Interviewer: The target is the DED domain of the rat death effector domain-containing protein, and its sequence is: SLHRMFDIVGTHLTHRDVRVLSFLFVDVIDDHERGLIRNGRDFLLALERQGRCDESNFRQVLQLLRIITRHDLLPYVTL

The starting design is a 76-residue minibinder: SDWLTDEDMEIIEGNYSAEEKVAALKRIVERKAEFMRRRGKKVSPEEVEEAKEDLEELGKLQEFRRERREFIESNQ

Modelled complex:
Amino acid sequence: SLHRMFDIVGTHLTHRDVRVLSFLFVDVIDDHERGLIRNGRDFLLALERQGRCDESNFRQVLQLLRIITRHDLLPYVTL
Amino acid sequence: SDWLTDEDMEIIEGNYSAEEKVAALKRIVERKAEFMRRRGKKVSPEEVEEAKEDLEELGKLQEFRRERREFIESNQ
């Protein structure tokens, strides 16, 4: 399911990965919520809350993984 | 989007050196910062430099992962 994918991908995102992703979304996720993101799962949930992904649309998540060069995680998103 | 170009994505996903890919990523960060500033969002120079430093470190880590992968495969 969507949240199992978040658990898997989020576990593999490093703190540095999350920091870069949070910067790239500074205009999407408000500053207070961004400051509460501590790991990959928090980030992905924040994206979902902003309507940037759901069970039928992972395009933006895939793009972000490519930008930070985490192509190894792409297979986990296609479920 | 205006801050993400086809040319930079080609470099990130194609057969380019780690340094070329990091340079492309840094250009993306700069364009994102400029895009946000033009829309009135406060983006400090310090945040931009931190993002670029993070991307440089990601490039080093990716190169290390690639080198370890090749070593393991050559010794199978």

What does the site look like?

Designer: The target offers a hydrophobic surface made of V20, F23, L24, V26, I67 and I68, along with charged and polar residues such as R16, R19, D27, R66, T69 and H71. Every structure and binding effect discussed here is computed, not measured.

Interviewer: Is a variant with M to D at position 36 and L to Q at position 58 worse at binding than the starting design?

Designer: Yes, it is predicted to be worse, so neither replacement stays. Binder M36, in helix 2, lies against target F23, V26 and D27, while binder L58, in helix 3, meets target R16 and I68. The variant cannot be placed reliably. An aspartate might repel target D27, but either replacement could be responsible.

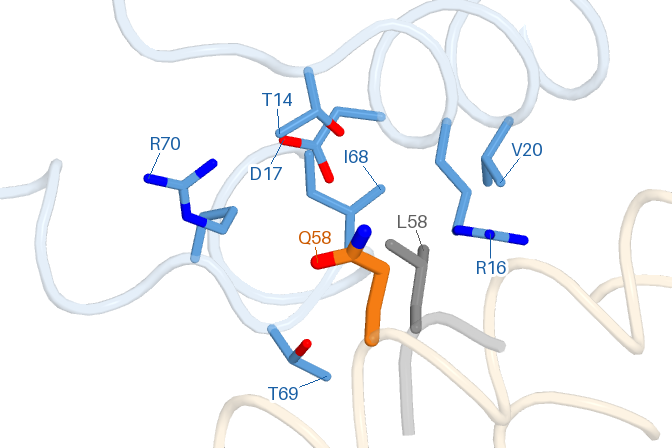
L to Q at binder position 58, with the old side chain gray, the new one orange, and target residues including R16 and I68 blue. Throughout, dashed lines are the polar contacts of just the one model drawn; a bond that most other predictions lack is treated as absent in the text.

Interviewer: With L to Q at position 4 and E to D at position 57, would the binder hold on more firmly?

Designer: No, less firmly in the prediction, and the starting design remains the current lead. Binder loop residue L4 covers target Q63 and I67, and binder E57 leans on target R16. The new arrangement is uncertain, though glutamine may cover I67 poorly and the shorter aspartate may fall short of R16.

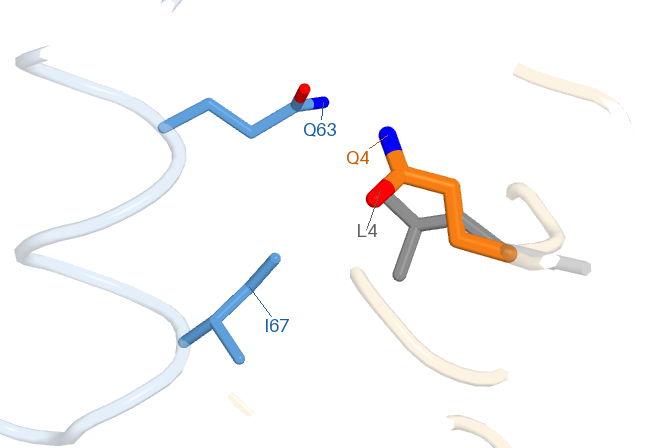
L to Q at binder position 4, with target Q63 and I67.

Interviewer: If a variant had L to F at position 4 and D to F at position 54, would it lose grip?

Designer: Yes, its grip is expected to loosen, so it is dropped. Binder D54 touches target V20 and forms salt bridges with R16 and R19, which phenylalanine cannot form. With no dependable model of this complex, a poor fit of binder F4 beside target I67 is also possible.

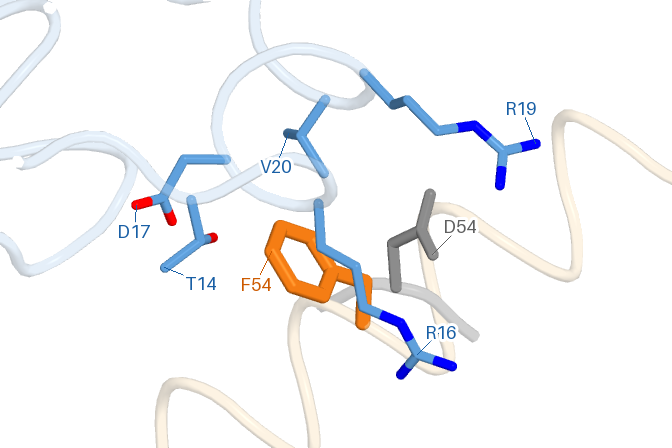
D to F at binder position 54, with target R16, R19 and V20.

Interviewer: Rank L to T at position 58 against the current lead: which binds more strongly?

Designer: The variant is predicted to be far stronger and becomes the current lead. Leucine presses against target R16 and I68, whereas threonine only grazes those two, D17, T69 and R70. Binder L25 now reaches target T69, and binder L55 reaches target I68, although a hydrogen bond to target V26 and a salt bridge to target R34 disappear. The smaller side chain may let its neighbors settle closer.

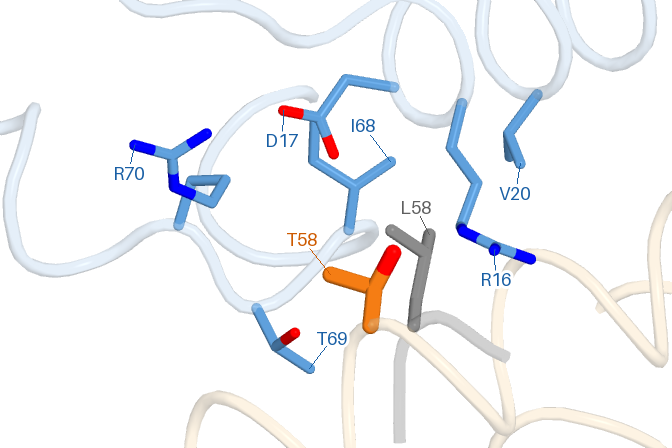
L to T at binder position 58, with target R16, D17, I68, T69 and R70.

Interviewer: Is the binder improved by K to Y at position 32 and A to F at position 51?

Designer: It appears not; predicted binding worsens greatly, and both are discarded. Binder K32 rests on target L24, hydrogen-bonds to its backbone and pairs with target D27. Binder A51 sits against target F23. No trustworthy placement emerges, but tyrosine lacks the positive charge, and phenylalanine may crowd F23.

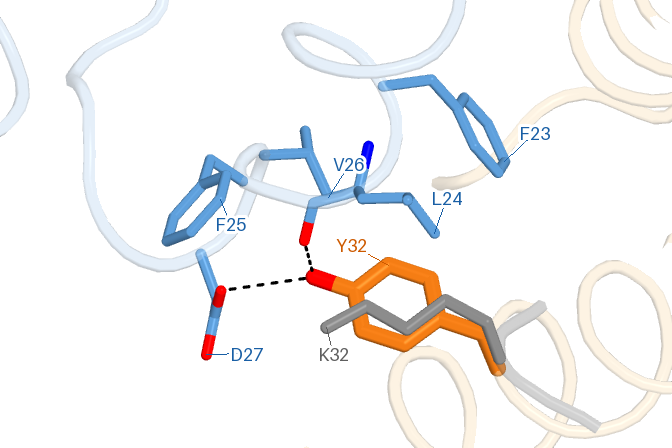
K to Y at binder position 32, with target F23, L24 and D27.

Interviewer: Is the variant with Y to D at position 16 worse at binding than the current lead?

Designer: No, they are computed to be comparable, and tyrosine stays. Neither side chain in this binder loop touches the target consistently, which probably explains the tie, even though binder L55 loses contact with target V20.

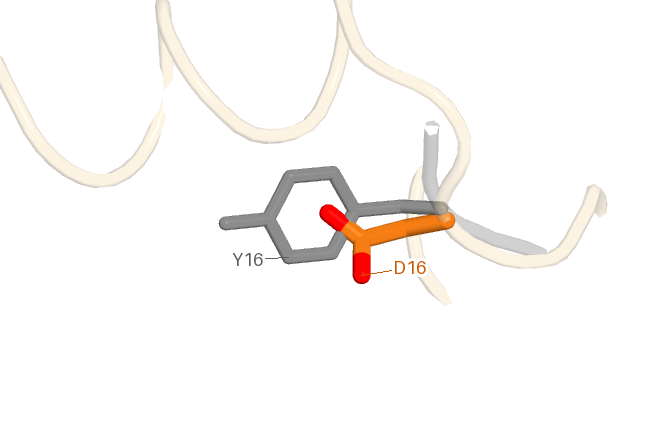
Y to D at binder position 16, with no target residue close enough to draw.

Interviewer: Would I to Y at position 12 and E to L at position 50 give a firmer hold?

Designer: No, the modelled hold is much weaker, so the current lead stands. In helix 1, binder Y12 packs against target T69 and H71, which isoleucine only brushes. However, binder L50 gives up the salt bridge to target R19, and binder K41 loses target V26 and D31. The lost charge pairs may outweigh the added packing.

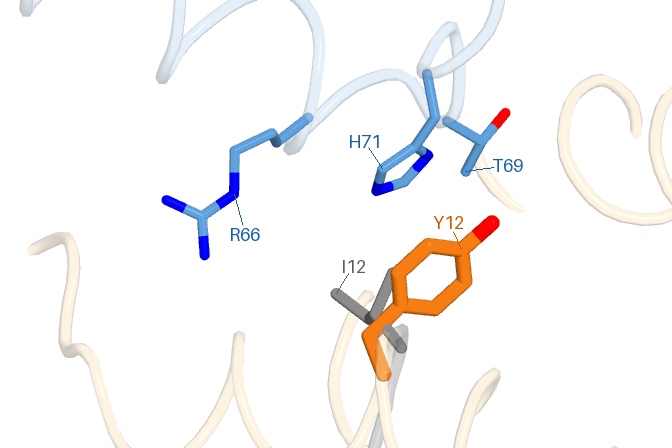
I to Y at binder position 12, with target R66, T69 and H71.

Interviewer: Would the binder lose grip with M to W at position 9 and V to L at position 43?

Designer: Yes, its predicted grip loosens sharply, and neither is kept. Binder M9 lies along target R66, and binder loop residue V43 meets target F23. Both replacements add bulk, so crowding is plausible, but the variant's structure is too uncertain to show it.

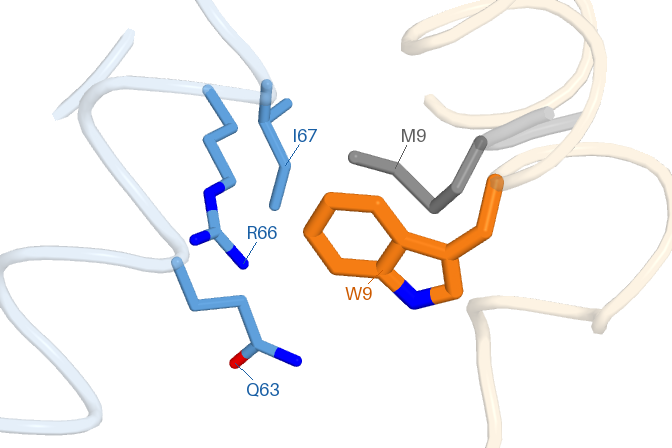
M to W at binder position 9, with target Q63, R66 and I67.

Interviewer: Which binds more strongly, the current lead or a variant with K to Y at position 32 and D to F at position 54?

Designer: The current lead, by a wide computed margin, so it stays. Binder K32 and D54 supply salt bridges to target D27, R16 and R19. Where the new rings would sit is unclear, but neither can supply those charges, which may account for the decline.

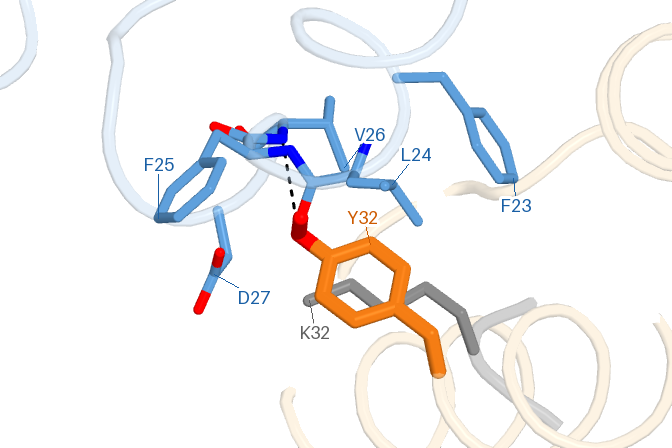
K to Y at binder position 32, with target L24, V26 and D27.

Interviewer: Is the binder improved by E to D at position 50 and D to N at position 54?

Designer: It appears so in the prediction, and both join the current lead. Binder D50 keeps the salt bridge to target R19. Binder N54 trades two salt bridges for a hydrogen bond to target R16, while lying against R16 and R19. A charge at position 54 therefore seems dispensable, though the gain cannot be assigned to either replacement alone.

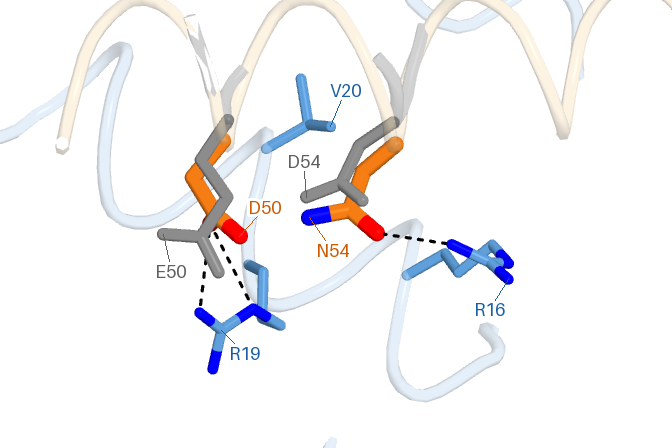
D to N at binder position 54 and E to D at position 50, with target R16, R19 and V20.

Interviewer: Is the variant with L to R at position 25 worse at binding than the current lead?

Designer: No, it is predicted to be better and is carried forward. In helix 2, leucine simply touches target T69. Arginine packs against target I67 and T69, and hydrogen-bonds to T69 and the backbones of R66 and I67. Its long stem probably preserves the packing while its tip donates to backbone carbonyls, which leucine's side chain cannot do.

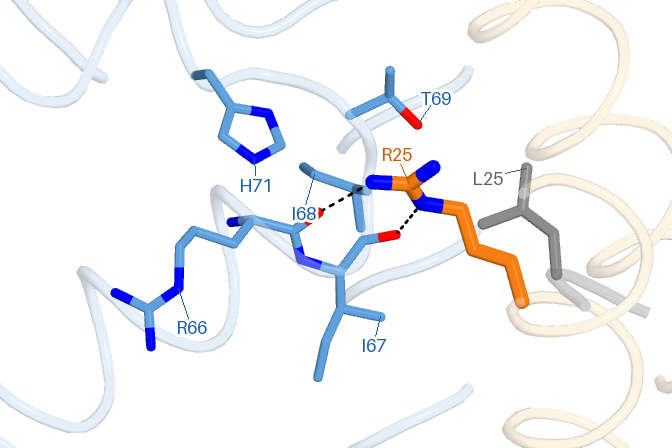
L to R at binder position 25, with target R66, I67 and T69.

Interviewer: With F to Y at position 35 and V to Y at position 48, would the binder hold on more firmly?

Designer: No, far less firmly in the model, so both are set aside. Binder position 35 still skims target D27, and position 48 still meets target F23. Yet binder M36 loses target F23 and D27, and binder K41 loses target V26. The larger residue at 48 may displace them, though its effect is not isolated.

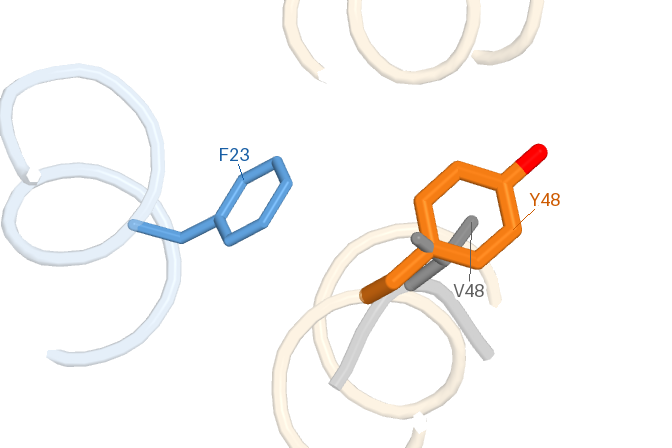
V to Y at binder position 48, with target F23.

Interviewer: If the variant with M to I at position 9 were made, would it lose grip?

Designer: Yes, a large loss is predicted, and methionine stays. Binder M9 now only grazes target R66 and I67, and isoleucine grazes Q63 instead. Such light contacts hardly explain the drop. The cause may be indirect, since hydrogen bonds vanish from binder E13 to target H71 and from binder R25 to target T69.

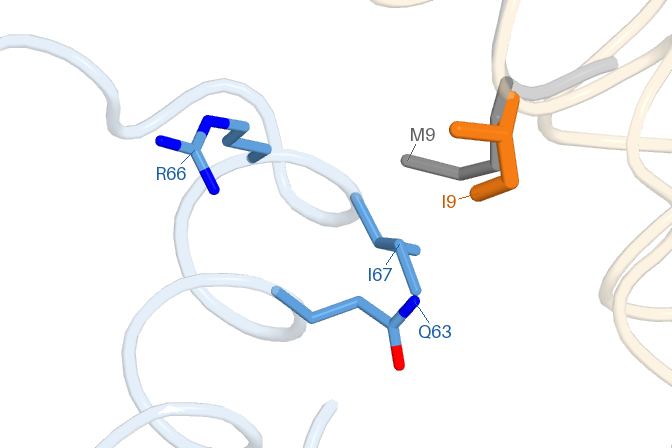
M to I at binder position 9, with target Q63, R66 and I67.

Interviewer: Rank T to S at position 58 against the current lead: which binds more strongly?

Designer: Neither; they look equivalent in the prediction, so threonine remains. Where threonine makes only glancing contacts, serine hydrogen-bonds to target D17, and binder R39 and K41 gain salt bridges. These bring no clear benefit, suggesting that small size matters more here than an extra bond.

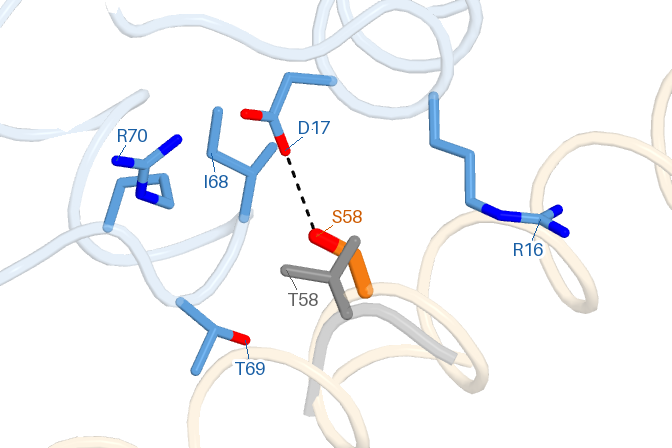
T to S at binder position 58, with target R16, D17 and I68.

Interviewer: Is the binder improved by A to Y at position 51?

Designer: It appears not; computed binding is far worse, and alanine is retained. Alanine touches only target F23, while tyrosine also reaches R19 and V20. But binder V29 loses target F23, binder R25 loses its packing against target I67, and binder E13 loses its hydrogen bond to target H71. The ring probably shifts the binder from its seat.

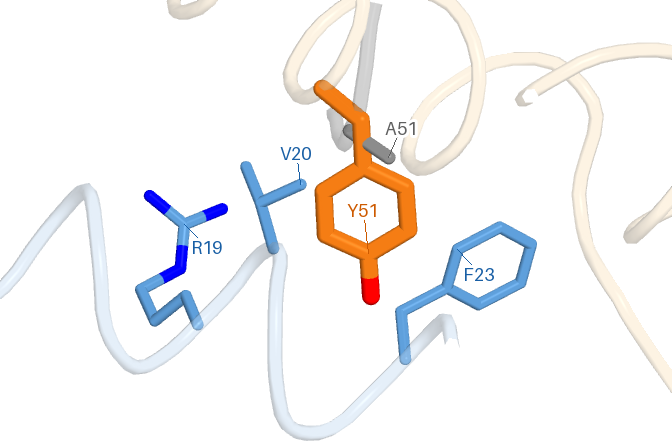
A to Y at binder position 51, with target R19, V20 and F23.

Interviewer: Is a variant with R to W at position 25 and T to I at position 58 worse at binding than the current lead?

Designer: Yes, it is modelled as worse and is not adopted. Binder W25 still touches target T69 and bonds to the backbone of I67, but lacks arginine's hydrogen bonds to R66 and T69. Binder I58 presses on target R16 and I68, like the original leucine, and binder L55 loses target I68. Either change could contribute.

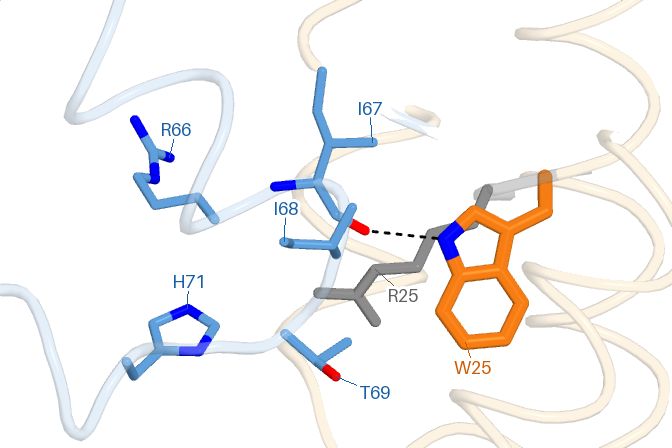
R to W at binder position 25, with target R66, I67 and T69.

Interviewer: Which design comes out best overall?

Designer: The one with L to T at position 58, E to D at position 50, D to N at position 54 and L to R at position 25. It is predicted to bind far better than the start, with a confidently modelled interface. Its sequence is: SDWLTDEDMEIIEGNYSAEEKVAARKRIVERKAEFMRRRGKKVSPEEVEDAKENLEETGKLQEFRRERREFIESNQ

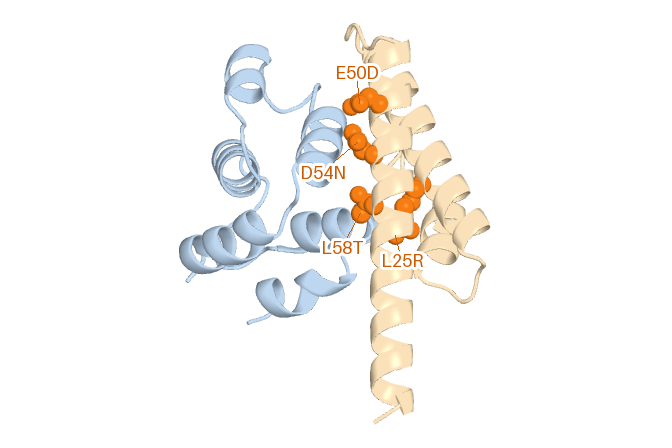
The whole final complex, with the target pale blue, the binder pale orange, and side chains that differ from the start as orange spheres.

Interviewer: What does this target want from a binder?

Designer: The predictions favor a small polar side chain, threonine or serine, at binder position 58, and arginine at 25 to hydrogen-bond with target R66, I67 and T69. They favor binder D50 and N54 together opposite target R19 and R16. Binder V29, M36, V43, V48 and a small A51 surround target F23, binder L4 and L55 cover target I67 and I68, and binder K32 and E13 pair with target D27 and R66.

They argue against tyrosine at binder position 51 and isoleucine at 9. Aromatic rings at 32, 48 or 54 and leucine at 50 also look unfavorable, though that evidence comes only from paired replacements. Overall, the predictions favor side chains that let their neighbors stay seated over added bulk.